The target is a DUF1064 domain-containing protein from a marine sediment metagenome. Its binding site spans several strands and nearby loops, and the binder is a nanobody.

Target sequence: MNGKKKYRNTPTYYNGLRFDSKAEGARAQELDMQKHVGAILFWLPQVTFRLGCAENKYRVDFLVVTKEGVRAEDVKGMETAKFKRDKKLWKAYGPCDLWIVRRQAKGWKMDIVEPSNTGQA

Starting nanobody: EVQLQASGGGLVQPGGSLRLSCAASGITSNFILQSWYRQAPGKQREVVATILWGGVVAYQDSVEGRFTISRDMAKNTVYLQMNSLKPEDTAVYFCNAFYLGDVLSSYWGQGTQVTVSS

Here is the predicted structure of the unmutated complex.
Amino acid sequence: MNGKKKYRNTPTYYNGLRFDSKAEGARAQELDMQKHVGAILFWLPQVTFRLGCAENKYRVDFLVVTKEGVRAEDVKGMETAKFKRDKKLWKAYGPCDLWIVRRQAKGWKMDIVEPSNTGQA
Amino acid sequence: EVQLQASGGGLVQPGGSLRLSCAASGITSNFILQSWYRQAPGKQREVVATILWGGVVAYQDSVEGRFTISRDMAKNTVYLQMNSLKPEDTAVYFCNAFYLGDVLSSYWGQGTQVTVSS
């Protein structure tokens, strides 16, 4: 495919899933390794949450389930106006922690958005 | 409206047994995971046991071997069989479930008190 050679950006595939970035694909591989060794129970890609009483929806890259509970992960964290608004909604209404995961030269950097209503039934 | 109803708590002596139940109403049996949490006075709520849609279970280290989580799909009910109870198991127990439809939703039941005392 001559057009794909021109771009340098190639879609990344893992387990039959298409990811729009190499970082997302690499994170999925990392989560599978963590599942294989028992560090997490399972994960799902592209999970949508409703944040609050309005029809505010936010799709995270991954849902991760561990023995200690559930977390969401978003592999990017560009500080757009929309993302800043979504972080505020997550703090107010999120049902679990949101990890903003950025690929580094060695490993990953995580910034955690903790909901203010943690433990709300 | 989705509701989770936890029941089965009570007062037991150390070494005793209790079976907690969490019945769901207003929703199908499409929970991707269901968990029991507990909260002792002055402590943070913690996960005790989890059951996944595929039947995989996991336990907090302190209860593994003593507690068993199970699910009756026909009754839309999750159980926690608690054996060899210790005073440190004293807490309010809550059930939680995650439902995956168009969006992921989390639901909590009311607490049921478990007290283990001589």

Numbering is sequential along each chain and follows no antibody scheme. Initially, the nanobody's CDR1 and CDR2 loops rest on the target's Leu41, Phe42, Val65 and Val70, while CDR3 runs beside the target strand from Val47 to Arg50. All structures and binding effects here, however plausible, are predictions rather than measurements. Each round changes the baseline, the best nanobody so far.

## Round 1: Positions 59 and 98

Should tyrosine 59 change to glutamine and phenylalanine 98 to valine, recognition of the target is predicted to deteriorate sharply. In the baseline, Tyr59 makes a backbone hydrogen bond to target Lys67, and Phe98 rests against target Val70. The variant cannot be placed reliably, and neither change can be singled out.

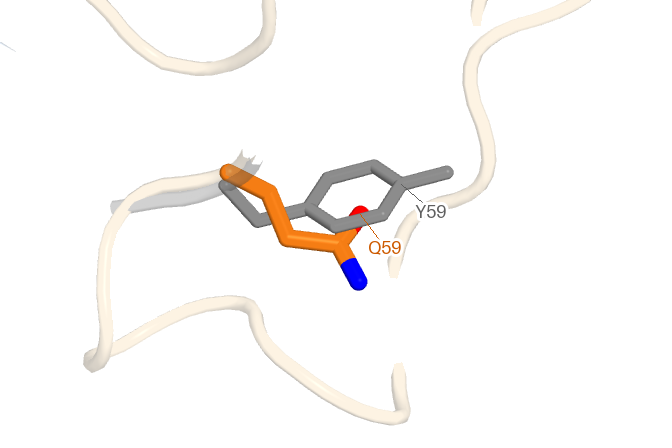
Tyrosine 59 to glutamine, overlaid on the baseline pose, with the old side chain gray, the new one orange and no target residue (otherwise blue) near enough to draw. In every panel, a dashed line is a polar contact in that particular model; the text follows the consensus of the predictions, so the two can differ.

## Round 2: Positions 56 and 105

Computed for valine 56 to threonine and serine 105 to glutamate: tighter binding. Ser105 in CDR3 only grazes target Arg50, whereas the longer, negative glutamate forms a salt bridge with it. This likely outweighs Tyr59's lost hydrogen bond to target Lys67, although position 56, which holds no stable contact either way, may contribute. Both changes enter the baseline.

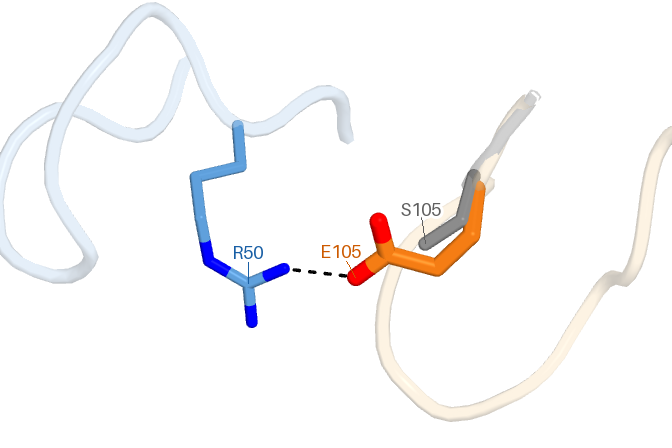
Serine 105 to glutamate, beside target Arg50.

## Round 3: Positions 98 and 104

With phenylalanine 98 to asparagine and leucine 104 to threonine, predicted binding weakens greatly. The baseline's Leu104 nestles among target Val47, Phe49 and Leu63, and hydrogen-bonds backbone to backbone with target Thr48. Making both positions polar probably weakens CDR3's hydrophobic grip, but no trustworthy pose emerges to confirm this.

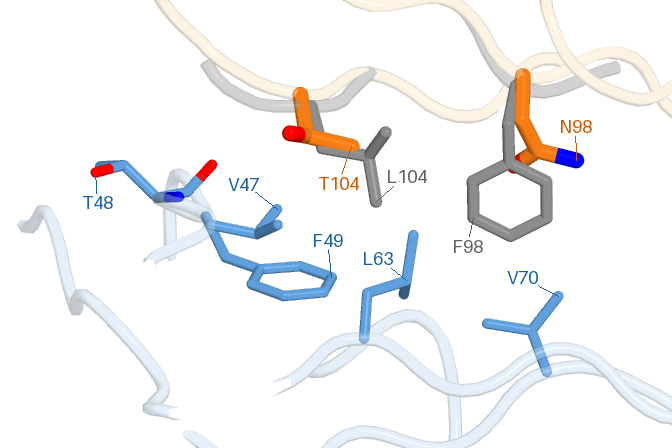
Leucine 104 to threonine and phenylalanine 98 to asparagine, overlaid on the baseline pose near target Val47, Phe49 and Val70.

## Round 4: Position 53

Relative to the baseline, the tryptophan 53 to phenylalanine variant probably binds about the same. Neither ring at this CDR2 position touches the target consistently, which may explain the indifference. Tryptophan stays.

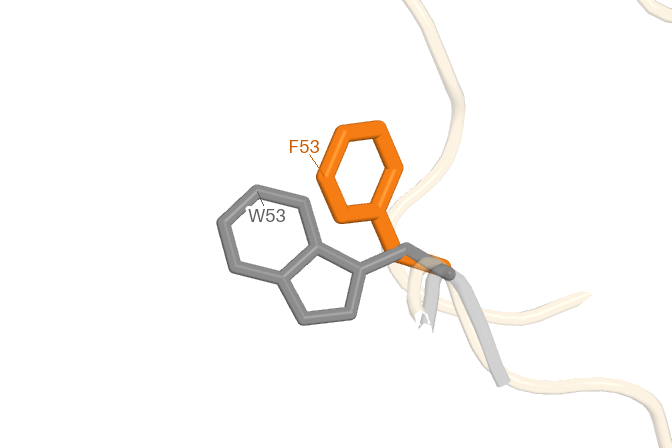
Tryptophan 53 to phenylalanine, with no target residue close enough to draw.

## Round 5: Position 104

If leucine 104 changes to valine, the complex is expected to form more readily. Valine gives up target Leu63 but keeps target Val47, Phe49 and the backbone bond to Thr48. Branched close to the backbone, valine favors an extended chain and may pair better with this strand. It joins the baseline.

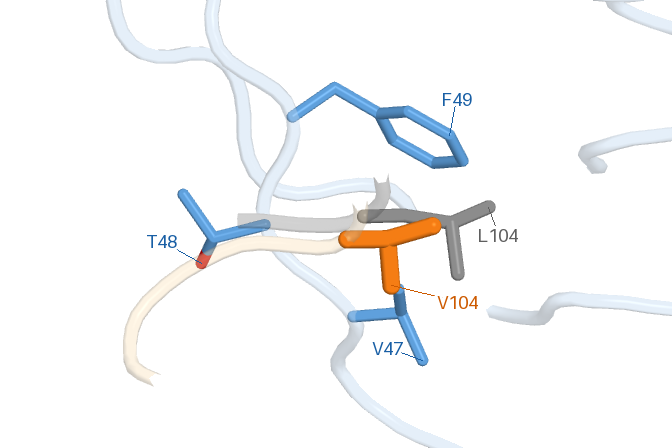
Leucine 104 to valine near target Val47, Thr48 and Phe49, with the old binder overlaid on the new pose.

## Round 6: Positions 52 and 106

According to the prediction, changing leucine 52 to alanine and serine 106 to glycine makes binding far worse. Ala52 in CDR2 still meets target Phe42, while Gly106 brushes target Pro95 but no longer Ala121. The nanobody shifts, its Phe98 reaching target Cys96 and its Trp108 hydrogen-bonding to target Pro95's backbone. Lost bulk or a looser CDR3 may outweigh these gains.

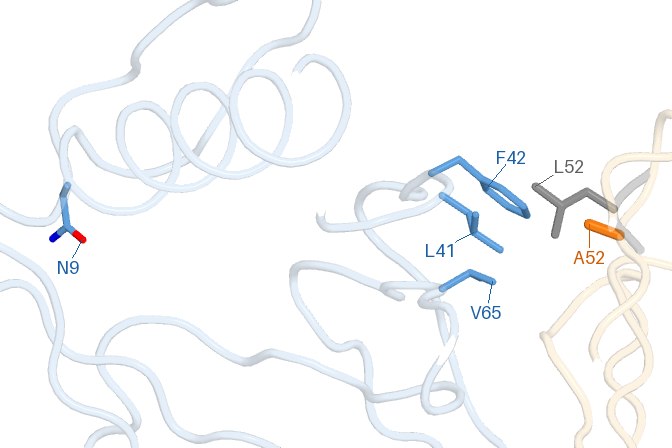
Leucine 52 to alanine, near target Leu41, Phe42 and Val65.

## Round 7: Positions 52 and 102

Should leucine 52 change to methionine and aspartate 102 to leucine, modelled recognition deteriorates severely. Methionine reaches target Leu41 and Val65 as well as Phe42, while position 102 loses its faint touch on target Thr48. These contacts do not explain so large a drop.

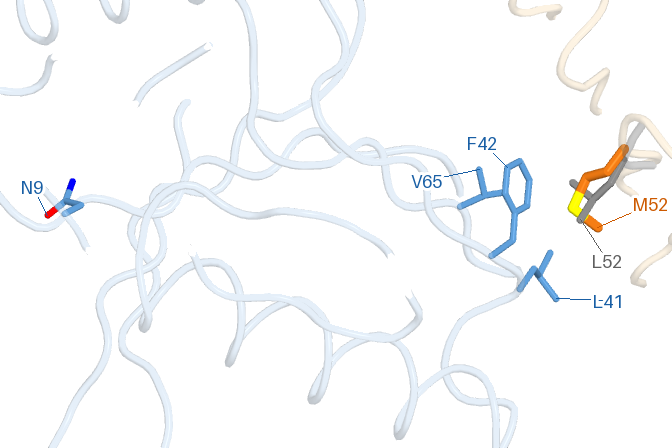
Leucine 52 to methionine, near target Leu41, Phe42 and Val65.

## Round 8: Position 52

Computed for leucine 52 to valine: essentially unaltered binding. Valine touches target Leu41 in addition to Phe42, and the nanobody moves so that its Ile32 meets target Leu63. A compact, branched substitute seems tolerable, but the baseline keeps leucine.

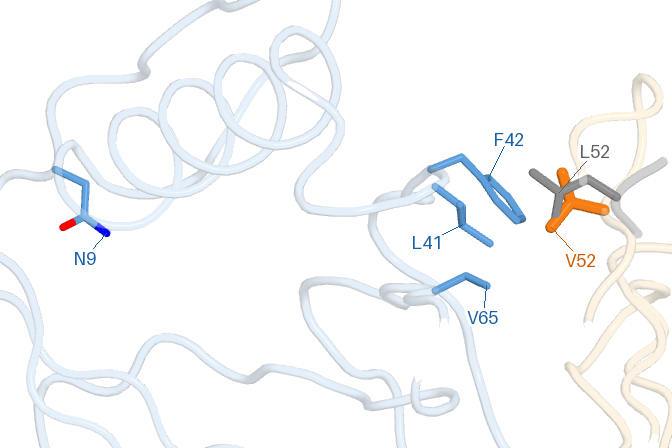
Leucine 52 to valine, near target Leu41, Phe42 and Val65.

## Round 9: Positions 54 and 103

With glycine 54 to aspartate and valine 103 to threonine, predicted binding improves. Position 54 has no lasting contact before or after. Thr103 retains valine's contacts with target Thr48, Phe49, Arg50 and Lys57, and nanobody Arg45 gains target Ala121. Threonine's hydroxyl may suit its largely polar neighbors, though the changes are not tested separately. Both are carried forward.

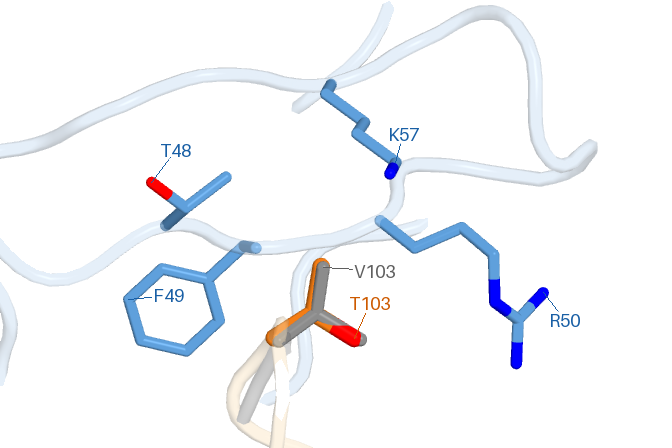
Valine 103 to threonine, among target Thr48, Phe49, Arg50 and Lys57.

## Round 10: Position 53

Relative to the baseline, the tryptophan 53 to tyrosine variant is predicted to bind about equally well. Trp53 now leans on target Phe42, and tyrosine's ring does likewise. Nanobody Arg45 and Phe98 release target Ala121 and Pro95, respectively, at no evident cost. Tryptophan remains.

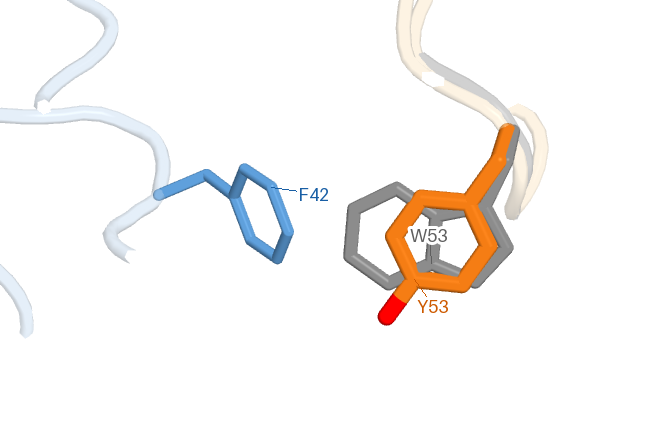
Tryptophan 53 to tyrosine, beside target Phe42.

## Round 11: Position 52

If leucine 52 changes to phenylalanine, the complex is expected to form much less readily. The side chain leaves target Phe42 for Leu41 and Val65. Nanobody Ile32, Leu33 and Arg45 also lose target Phe42, Val65 and Ala121, respectively, suggesting that the rigid ring disrupts the surrounding fit.

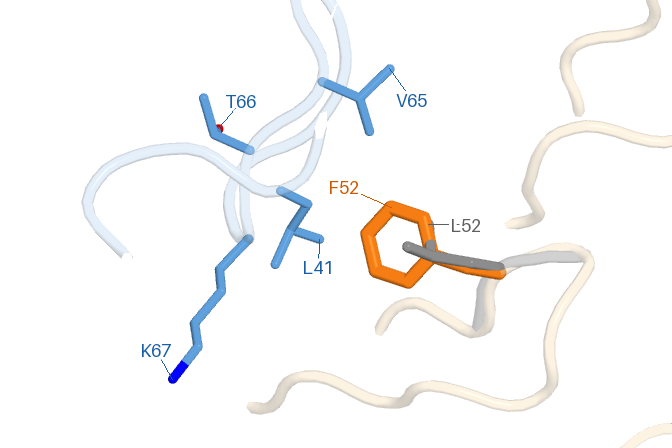
Leucine 52 to phenylalanine near target Leu41 and Val65, with the old binder overlaid on the new pose.

## Round 12: Positions 33 and 105

According to the prediction, changing leucine 33 to phenylalanine and glutamate 105 to arginine worsens binding. Phe33 in CDR1 adds target Phe42 to Val65 and Val70, while nanobody Arg45 loses target Ala121. The likelier cause is Arg105, which replaces the salt bridge with a positive charge beside the positive target Arg50.

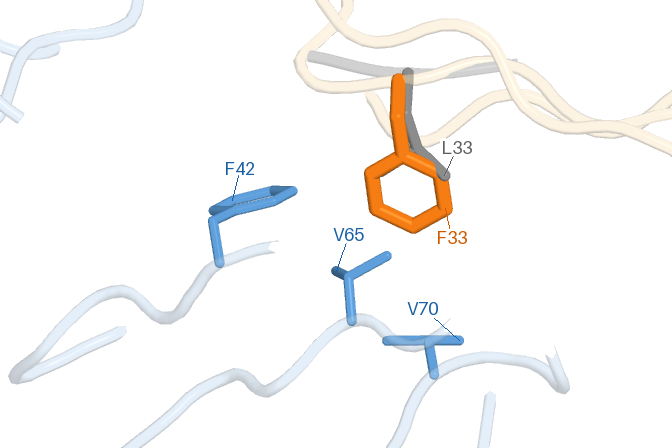
Leucine 33 to phenylalanine near target Phe42, Val65 and Val70, with the old binder overlaid on the new pose.

## Round 13: Position 57

Should valine 57 change to threonine, recognition is predicted to continue much as before. Neither side chain engages the target steadily, so the added hydroxyl presumably has little to act on. Valine is retained.

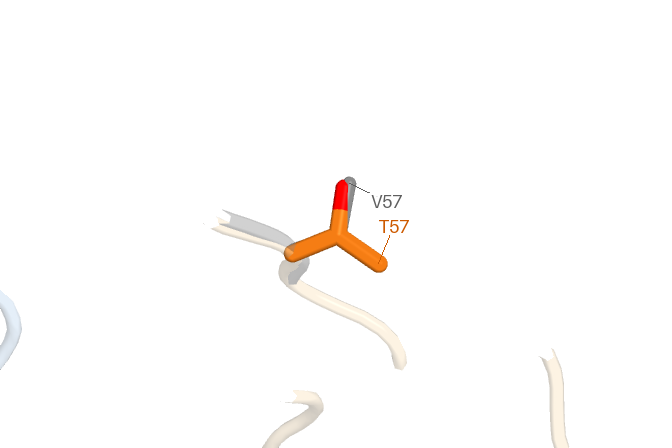
Valine 57 to threonine, with no target residue close enough to draw.

## Round 14: Positions 33 and 104

Computed for leucine 33 to methionine and valine 104 to threonine: weaker binding. Both positions keep their partners, although nanobody Ser106 loses its hold on target Pro95. A hydroxyl may sit poorly against the nonpolar target Val47 and Phe49, or flexible methionine may fit less snugly than leucine.

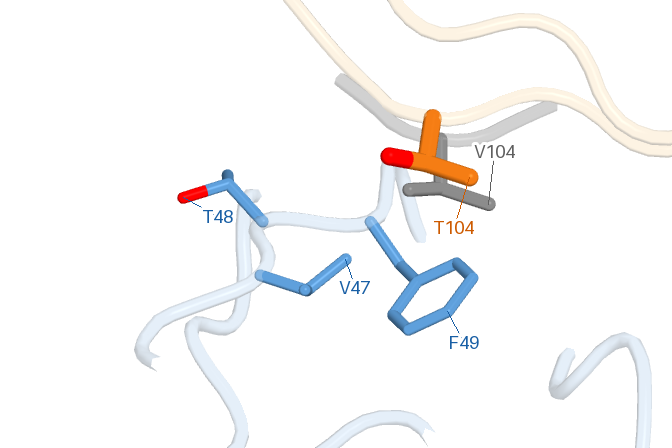
Valine 104 to threonine, beside target Val47, Thr48 and Phe49.

## Round 15: Positions 98 and 102

With phenylalanine 98 to methionine and aspartate 102 to serine, modelled binding weakens. Phe98 spans target Val70 and Pro95, but methionine reaches only Val70. Nanobody Leu33 and Ser106 also lose target Val70 and Pro95, respectively. Position 102 still just skims target Thr48, so the missing ring is the more plausible cause.

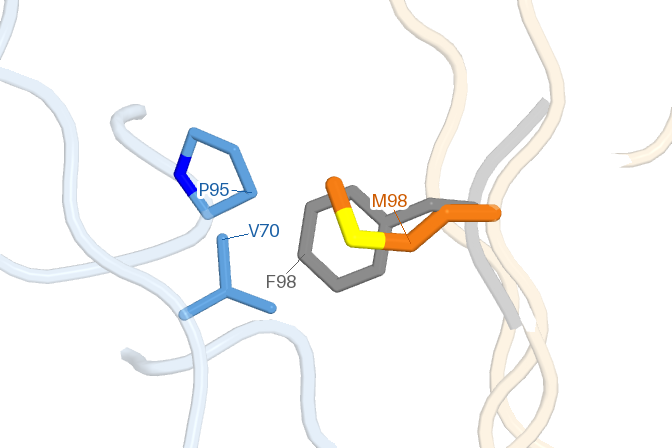
Phenylalanine 98 to methionine, near target Val70 and Pro95.

## Round 16: Positions 104 and 105

Relative to the baseline, valine 104 to methionine with glutamate 105 to phenylalanine gives far worse predicted binding. Met104 preserves valine's contacts, but Phe105 lies against target Arg50 without a salt bridge. Nanobody Thr103 loses that arginine and Ser106 loses target Pro95. Leu33's added contact with target Phe42 apparently cannot compensate.

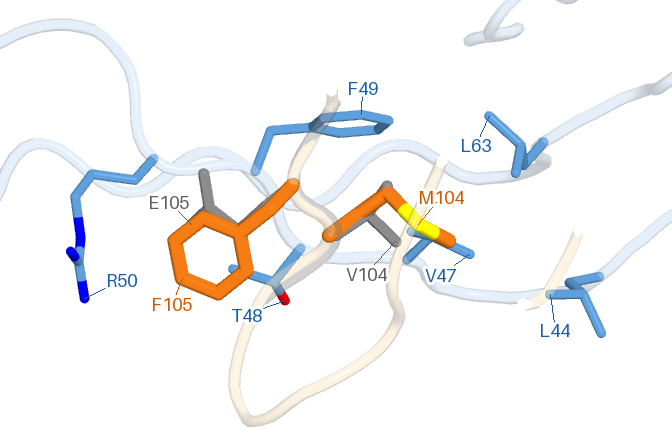
Valine 104 to methionine and glutamate 105 to phenylalanine, near target Val47, Phe49 and Arg50.

## Round 17: Positions 103 and 105

If threonine 103 changes to glutamate and glutamate 105 to tryptophan, the complex is expected to form less readily. Glu103 forms salt bridges with target Arg50 and Lys57 but leaves Phe49. Trp105 merely rests on target Arg50, and nanobody Phe98 loses target Pro95. Moving the negative charge seemingly does not make up for these losses.

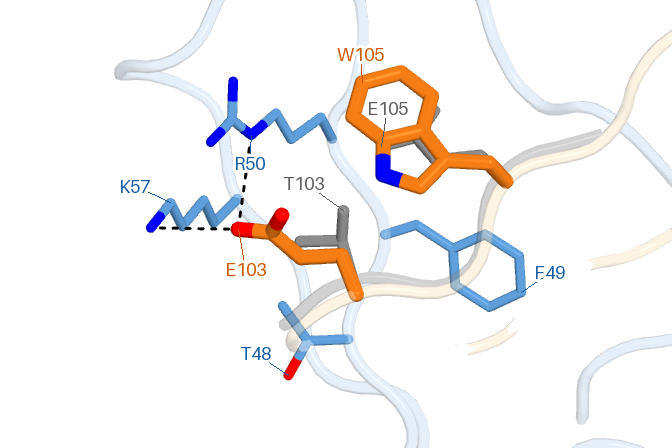
Threonine 103 to glutamate and glutamate 105 to tryptophan, near target Phe49, Arg50 and Lys57.

## Round 18: Position 52

According to the prediction, the leucine 52 to tyrosine variant binds far worse than the baseline. Tyrosine abandons target Phe42 for Leu41 and Val65 through Lys67, hydrogen-bonding to the target backbone at Thr66 and Lys67. Nanobody Leu33 and Trp108 gain target Gly69 and Thr118, respectively, yet the losses of round 11 recur. New hydrogen bonds apparently cannot repay disturbed packing.

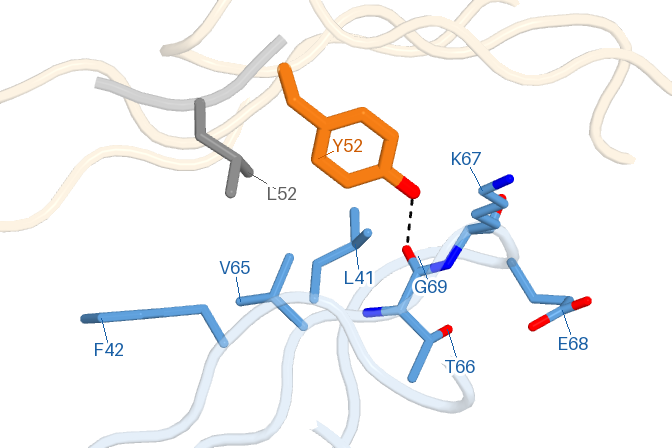
Leucine 52 to tyrosine, near target Leu41, Phe42, Val65, Thr66 and Lys67.

## Round 19: Positions 98 and 106

Should phenylalanine 98 change to leucine and serine 106 to glycine, predicted recognition deteriorates steeply. Both original residues touch target Pro95, and Phe98 also covers target Val70. Smaller side chains may give up this patch, though the variant's placement is too uncertain to tell.

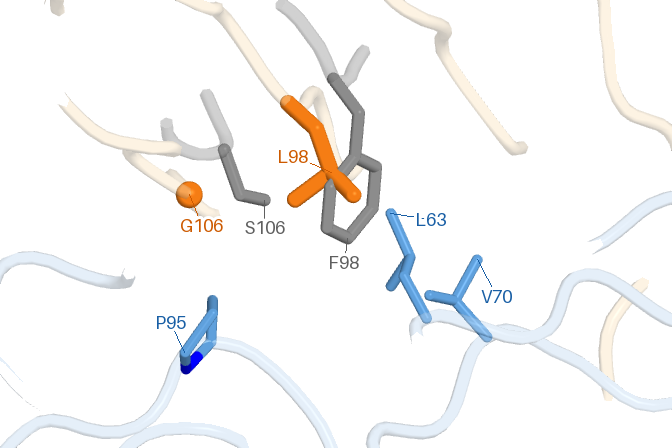
Phenylalanine 98 to leucine and serine 106 to glycine, overlaid on the baseline pose near target Leu63, Val70 and Pro95.

## What the predictions favor

The best design is the baseline from round 9, carrying Asp54, Thr56, Thr103, Val104 and Glu105. It is predicted to bind far better than the start, with a confidently modelled interface.

Final nanobody: EVQLQASGGGLVQPGGSLRLSCAASGITSNFILQSWYRQAPGKQREVVATILWDGTVAYQDSVEGRFTISRDMAKNTVYLQMNSLKPEDTAVYFCNAFYLGDTVESYWGQGTQVTVSS

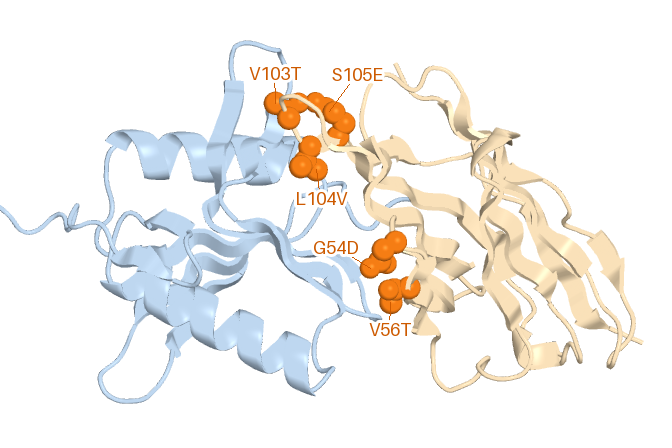
The final complex, with the target pale blue, the nanobody pale orange and side chains differing from the start as orange spheres.

The predictions favor a CDR3 that matches the target strand: a small polar threonine at 103, a compact hydrophobic valine at 104 against target Val47 and Phe49, and a negative glutamate at 105 facing target Arg50. Of these, only valine's benefit is shown in isolation. They also favor phenylalanine at 98 over target Val70 and Pro95, and leucine or valine at 52 against target Phe42. Nanobody Leu33 adds hydrophobic support, and its framework Asp61 forms a salt bridge with target Lys67. Nanobody positions 53 and 57 tolerate conservative changes.

The clearest thing to avoid is an aromatic ring at 52. Every variant that replaces Phe98 or Glu105, or puts threonine at 104 or glycine at 106, is also predicted to bind worse, though always alongside another change. Extra contacts alone are a poor guide, especially when they displace existing ones.